The target is YodB from Actinomycetes.

Target sequence: MTIQRPRPGAADGADDRGRPSTTLVSTTQKASDGHPIEACPSFVAAMSIIGQRWSGLIIQALAKGCASFTDISHFAENLSDASLSRRLKQLESEGLIIRTVSQERPVKVRYDLTDAGRALAPVLNDITDWGERFVRHGDVTPPTRRSHRS

Starting binder sequence: SPEEPIIQYTEKNIKDLKKIKAQGDKKKTKEVKENLMAVLYYLLTDGLVKKEKVEEFMKIVKAI

Co-folded model of the target and the binder:
Amino acid sequence: MTIQRPRPGAADGADDRGRPSTTLVSTTQKASDGHPIEACPSFVAAMSIIGQRWSGLIIQALAKGCASFTDISHFAENLSDASLSRRLKQLESEGLIIRTVSQERPVKVRYDLTDAGRALAPVLNDITDWGERFVRHGDVTPPTRRSHRS
Amino acid sequence: SPEEPIIQYTEKNIKDLKKIKAQGDKKKTKEVKENLMAVLYYLLTDGLVKKEKVEEFMKIVKAI
Repeated sequence: MTIQRPRPGAADGADDRGRPSTTLVSTTQKASDGHPIEACPSFVAAMSIIGQRWSGLIIQALAKGCASFTDISHFAENLSDASLSRRLKQLESEGLIIRTVSQERPVKVRYDLTDAGRALAPVLNDITDWGERFVRHGDVTPPTRRSHRS
Repeated sequence: SPEEPIIQYTEKNIKDLKKIKAQGDKKKTKEVKENLMAVLYYLLTDGLVKKEKVEEFMKIVKAI
């Protein structure tokens, strides 16, 4: 019996009394309240992108107005220039940034967020807020902090 | 060869950088040097130009 269940109007998944038997439905179908019990594919894909080291920080730098390689390098302390270049190339291939190299001389290189990249900025701001509340105050320990405290 | 236009573009930008430095514009020199290094780091990882040639250019640019 479901204690709290929305009735989305589906005849099958909306069970306001007992739950349907799981042996009668596909193993990929639904929980007792009619909602799927599986990882959201969109969430898994998003985490595979934003969970890569430095990607979030680079997107934040661009969202805050950094546009040159040097601006991003200064924003992301301790990221080598080789690693920054590699990560920027990856972000470009993922559709989150655009790299523009001038055809004019002398060369100018600039980085801009795409619409998809810019849409990540508020998400990363919420991640930052969570870090300030729980990591900065010691409730949660980041995985690499011990080696840098000596 | 497919790398030759990229090499020629890079060589032209090195000449531009040397000219700007000779003119005494320190701010522009730093800007162009940093932009040219950003191009070279990208070339180092994409394989369009032989790694040894890219590293040769990086050495030249760093010395300016």

All structures and binding outcomes described here come from a prediction model, not from measurements.

## Step 1: Positions 13 and 42

With N13I+Y42E, the binder is much less likely to bind, by the model. In the starting design, Asn13 on helix 1 hydrogen-bonds to the backbone of target Val107. Binder Tyr42, on helix 2, lies against the target's Lys89 and Arg99 and hydrogen-bonds to its Glu92. Isoleucine has no polar group to offer, and glutamate replaces a broad ring with a negative charge. The model cannot place this variant reliably, and either edit could be responsible.

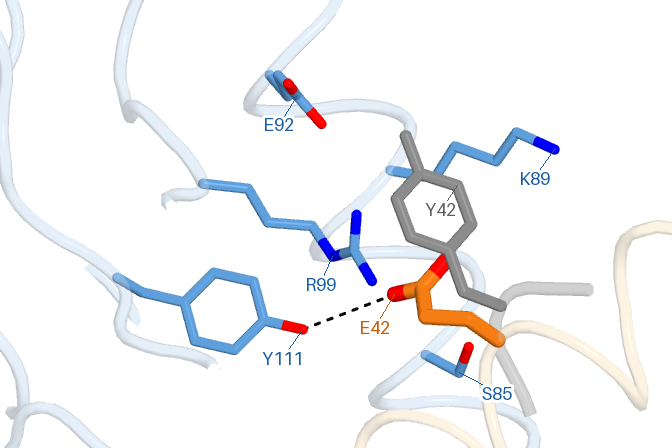
Y42E near target Ser85, Lys89, Glu92 and Arg99, with the old side chain gray, the new one orange and target residues blue. Each close-up shows one of several predicted models, with close polar atoms joined by dashes; only those that persist from model to model count as bonds in the text.

## Step 2: Position 36

L36Y sharply decreases predicted affinity. Binder Leu36, on helix 2, rests on Val107 in a target loop, a simple match of two aliphatic side chains. No dependable binding mode emerges with tyrosine, perhaps because its longer, rigid ring and hydroxyl cannot fit the same space.

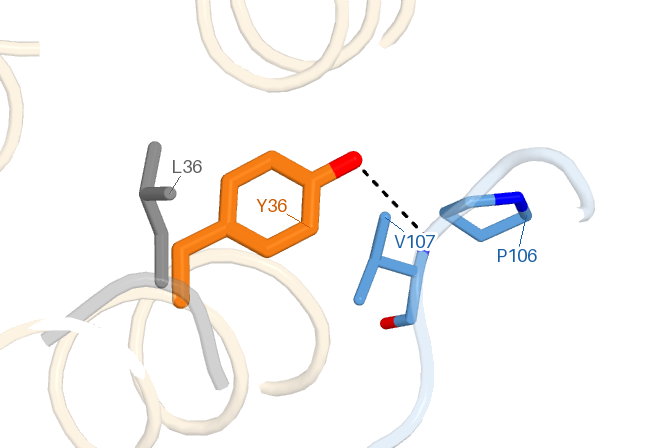
L36Y beside target Pro106 and Val107.

## Step 3: Position 13

N13M is predicted to be very harmful. Methionine could in principle pack against target Val107, but it cannot replace the hydrogen bond from binder Asn13 to that residue's backbone. The binder's placement becomes uncertain, which suggests that the amide matters even with Tyr42 intact.

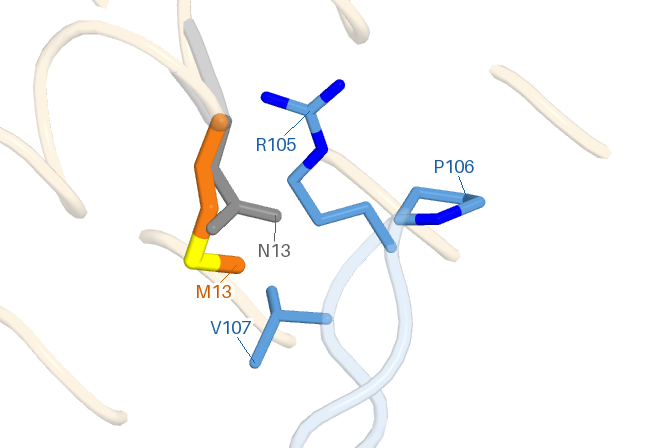
N13M, laid onto the earlier design's pose, with target Arg105, Pro106 and Val107.

## Step 4: Position 35

N35D improves predicted binding and gives a new best design so far. Binder Asn35, on helix 2, hydrogen-bonds to the backbones of target Val107 and Val109. Aspartate keeps only the bond to Val109, but packs against target Val107, Lys108 and Val109. Farther along the helix, binder Thr45 gains a hydrogen bond to target Lys89. A negative charge plausibly suits this stretch of the target, which carries Lys108 and Arg110.

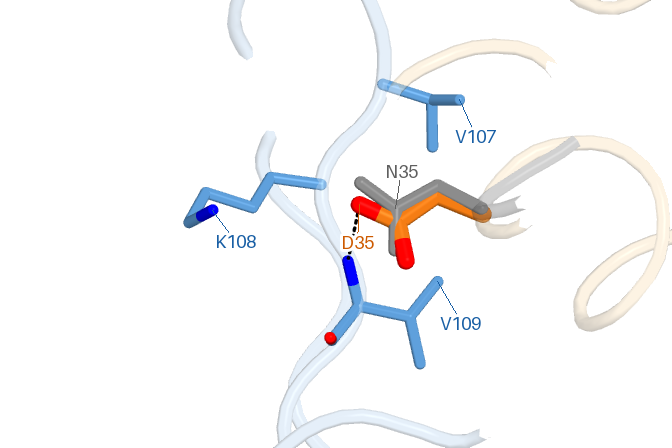
N35D with target Val107, Lys108 and Val109.

## Step 5: Position 46

Adding D46W to the N35D design is predicted to make it bind far more weakly. Binder Asp46, on helix 2, only grazes target Lys89, and that contact does little to explain why the tryptophan variant finds no convincing position. Losing an acid beside a lysine, or adding so much bulk, may contribute.

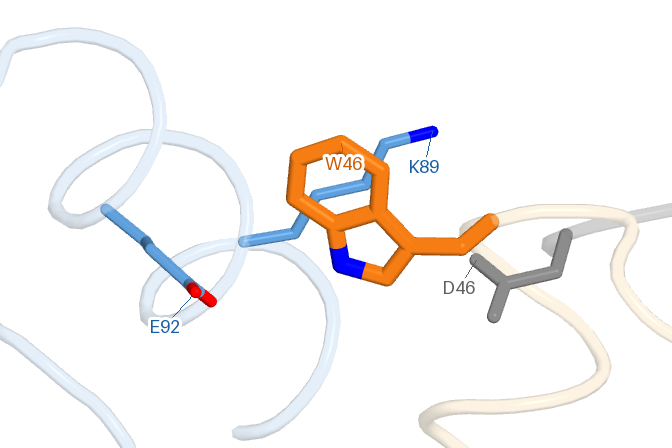
D46W near target Lys89 and Glu92.

## Step 6: Position 13

With N13K, predicted affinity decreases steeply, and the model cannot settle on a complex. Lysine can donate hydrogen bonds, but its amine sits at the end of a long, flexible chain, probably poorly placed to reproduce the bond from binder Asn13 to the backbone of target Val107. It also brings positive charge toward target Arg105.

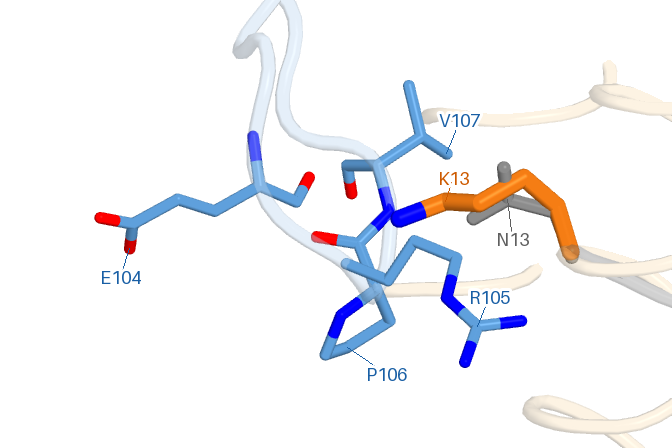
N13K, laid onto the earlier design's pose, with the target loop from Glu104 to Val107.

## Step 7: Position 38

A38D greatly reduces predicted binding. The methyl group of binder Ala38, on helix 2, sits against target Phe69. Aspartate would press a larger, charged group onto that nonpolar ring, where shedding its water is likely to be costly. The variant has no well-defined docking position.

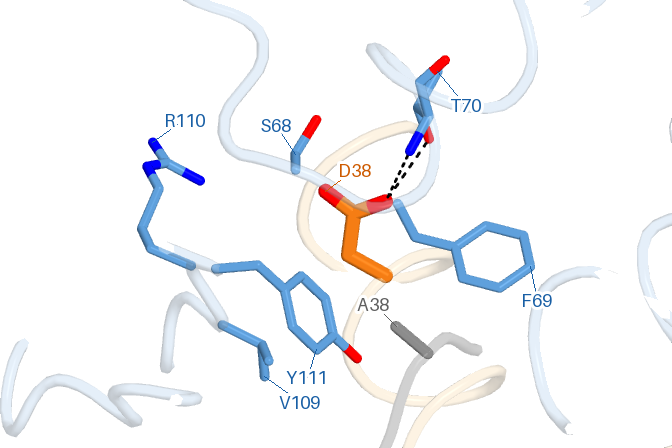
A38D among target Ser68, Phe69, Thr70, Val109 and Tyr111.

## Step 8: Position 42

Y42K leaves the binder far less likely to bind, by the model, and its orientation is unresolved. Binder Tyr42 packs against target Lys89 and Arg99 while hydrogen-bonding to target Glu92. Lysine might pair with that glutamate, but it would sit between two positive residues. Since the earlier variant with glutamate here also fared badly, albeit with a second edit, the ring may matter more than either charge.

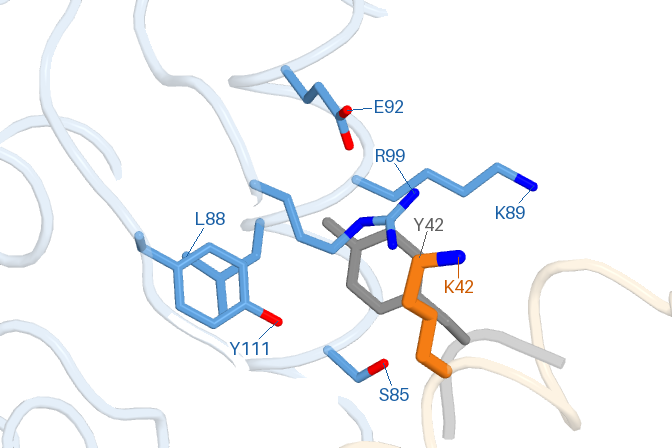
Y42K with target Ser85, Lys89, Glu92 and Arg99.

## Step 9: Positions 12 and 38

K12Q+A38Y is predicted to be strongly harmful. Binder Lys12, on helix 1, lies along target Arg105, and glutamine shortens that side chain and removes its charge. Tyrosine puts a large ring where binder Ala38 meets target Phe69. Crowding there is a reasonable suspicion, but with two edits and no trustworthy complex, the cause remains open.

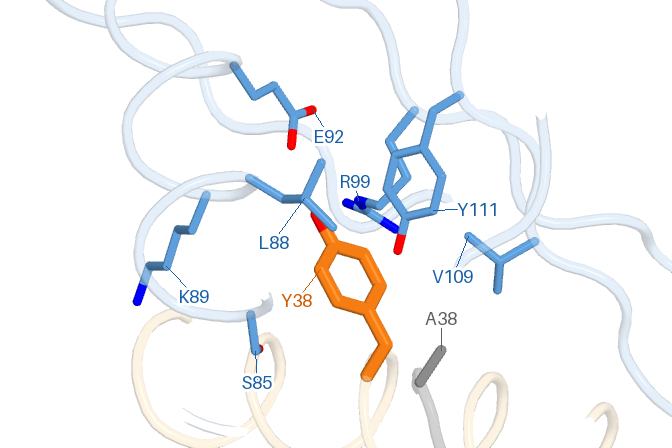
A38Y with target Ser85, Leu88, Val109 and Tyr111.

## Step 10: Positions 34 and 35

E34Q+D35E leaves predicted binding essentially unchanged, so the N35D design remains the best design so far. On helix 2, binder Gln34 keeps the hydrogen bond that Glu34 makes to target Thr70 and adds bonds to target Ser73 and Asp81. Binder Glu35 retains the bond to the backbone of target Val109 and reaches across to target Phe69 and Thr70. The extra hydrogen bonds bring no net gain, possibly because they only replace bonds to water.

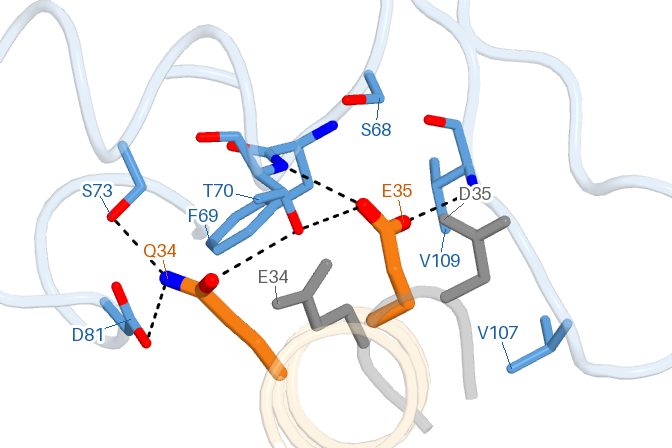
E34Q+D35E with target Phe69, Thr70, Ser73, Asp81 and Val109.

## Step 11: Position 46

D46E causes a large decrease in predicted affinity, and the model no longer places the binder with any certainty. The edit keeps the charge and adds just one methylene. The faint contact between binder Asp46 and target Lys89 does not explain this, though charge alone evidently cannot account for the preference for aspartate.

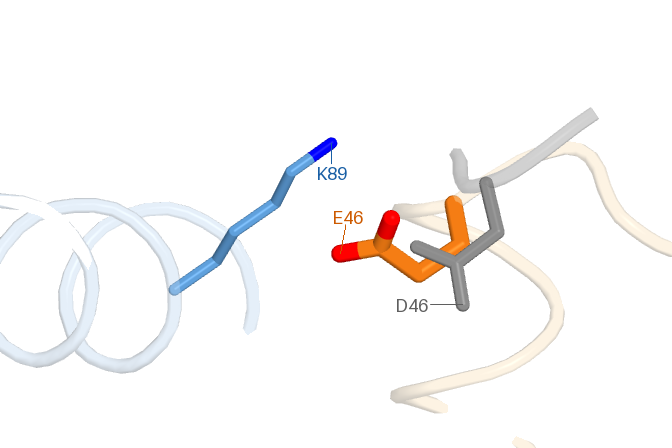
D46E beside target Lys89.

## Step 12: Positions 41 and 45

With Y41L+T45V, the binder is predicted to bind more tightly, and both helix 2 edits are carried forward. Binder Tyr41 lies on target Asp81, Ala82 and Ser85, whereas leucine packs against target Phe69 and Asp81 and makes a bond from its own backbone to target Ser85. Binder Val45 gives up threonine's hydrogen bond to target Lys89 and packs on target Ser85 and Arg86.

Elsewhere, binder Asn13 gains contact with target Arg105, and binder Asp35 loses its bond to target Val109. Better nonpolar packing may outweigh the lost hydrogen bonds, but neither edit can be credited alone.

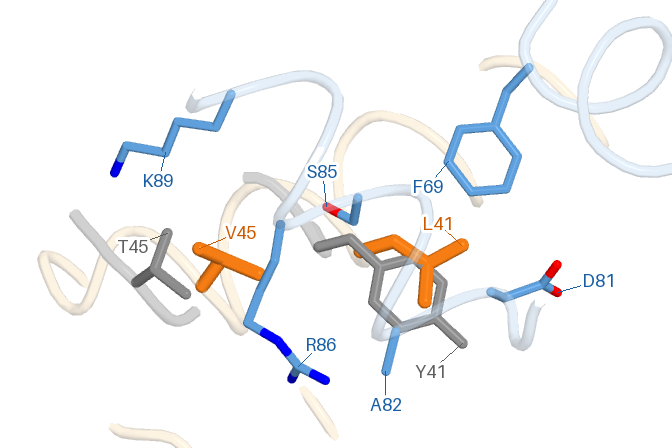
Y41L+T45V with target Phe69, Asp81, Ala82, Ser85, Arg86 and Lys89.

## Step 13: Position 39

V39Y increases predicted affinity and joins N35D, Y41L and T45V in the best design so far. Binder Val39, on helix 2, scarcely reaches the target, while tyrosine packs against target Val101, Val107 and Val109. The ring appears to cover a hydrophobic patch that valine is too short to use.

The surroundings adjust too. Binder Tyr9 gains a hydrogen bond to the backbone of target Glu104, and binder Ala38 now meets target Val109. Some contacts lapse, including that between binder Ile20 and target Pro106.

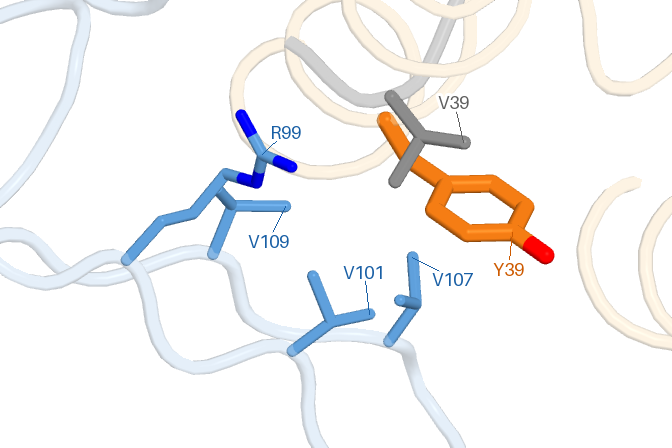
V39Y with target Arg99, Val101, Val107 and Val109.

## Step 14: Position 45

V45D reduces predicted binding and is not kept. In the best design so far, binder Val45 packs against target Ser85, Arg86 and Lys89. Aspartate trades this packing for hydrogen bonds to Ser85 and the backbone of Arg86, while binder Asp46 loses its salt bridge to target Arg99. Despite the basic residues nearby, this spot seems to favor a nonpolar group lying against their side chains.

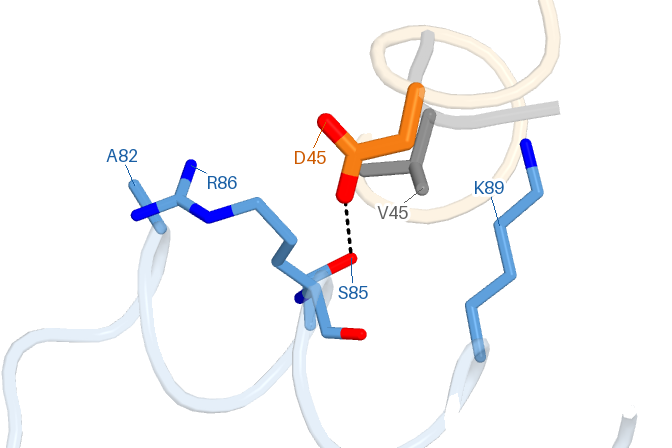
V45D with target Ala82, Ser85, Arg86 and Lys89.

## Step 15: Position 38

A38W is predicted to bind much more weakly. Binder Ala38 fits against target Phe69 and Val109. Tryptophan touches more of the target, reaching Ser68, Phe69, Ile72 and Tyr111, but the binder shifts. Its Tyr9 loses hydrogen bonds to the backbones of target Ser102 and Glu104, gaining one to Val107, and its Lys12 leaves target Arg105. Together with the aspartate and tyrosine variants, this suggests that a small side chain here lets both helices seat properly.

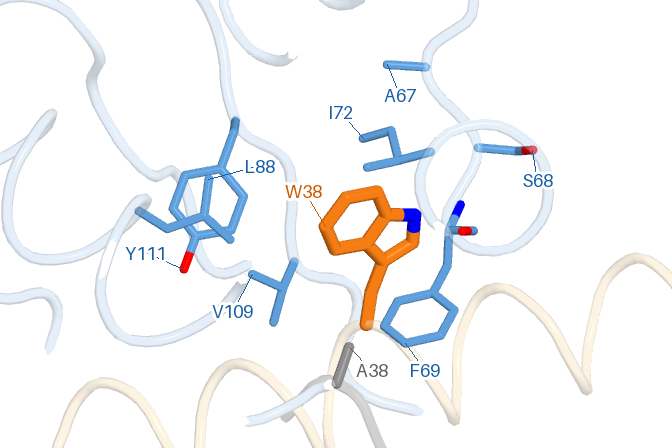
A38W with target Ser68, Phe69, Ile72, Val109 and Tyr111.

## Step 16: Position 13

N13L is predicted to be severely harmful, and no credible complex is obtained. Binder Asn13 packs on target Arg105 and Val107 and hydrogen-bonds to the Val107 backbone. Leucine has a similar size and branching pattern but no amide, making this the clearest hint that the position needs the hydrogen bond as well as the shape.

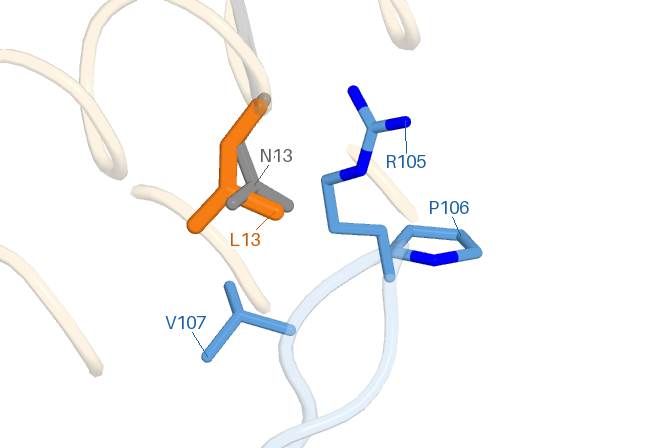
N13L, laid onto the earlier design's pose, with target Arg105, Pro106 and Val107.

## The overall best design

The best design carries N35D+V39Y+Y41L+T45V. It is predicted to bind far more tightly than the starting binder, and the model is confident of its interface.

Final sequence: SPEEPIIQYTEKNIKDLKKIKAQGDKKKTKEVKEDLMAYLLYLLVDGLVKKEKVEEFMKIVKAI

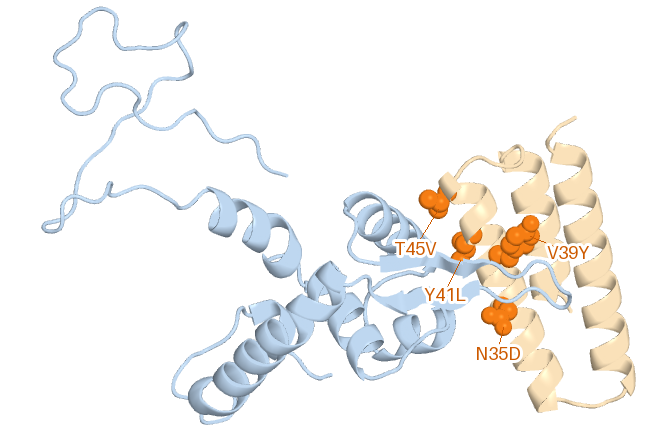
The final complex, with the target pale blue, the binder pale orange and side chains that differ from the start as orange spheres.

## What this target wants from a binder

Along helix 1, the predictions favor polar groups that meet the backbone of the target's Ser102 to Lys108 loop. Binder Asn13 bonds to target Val107, and every variant lacking it fares badly. Binder Tyr9 bonds to target Ser102 and Glu104, and binder Asp16 pairs with target Arg105, although neither was edited.

Along helix 2, they favor nonpolar side chains sized to each site. Binder Leu36 and the ring of Tyr39 cover the target's valines, small Ala38 sits against target Phe69, and Tyr42 lies on target Arg99 and Val101. Binder Leu41 and Val45, introduced together, pack on the target's helical face. Short acids flank this core, with binder Asp35 forming a salt bridge to target Arg110, and binder Asp46 to target Lys89 and Arg99.

The predictions argue against replacing binder Asn13, adding bulk at binder positions 36, 38 or 46, and putting charge at 38, 42 or 45. Extra hydrogen bonds or contacts do not by themselves improve predicted binding; the more promising change fills empty space over a hydrophobic patch while leaving both helices in place.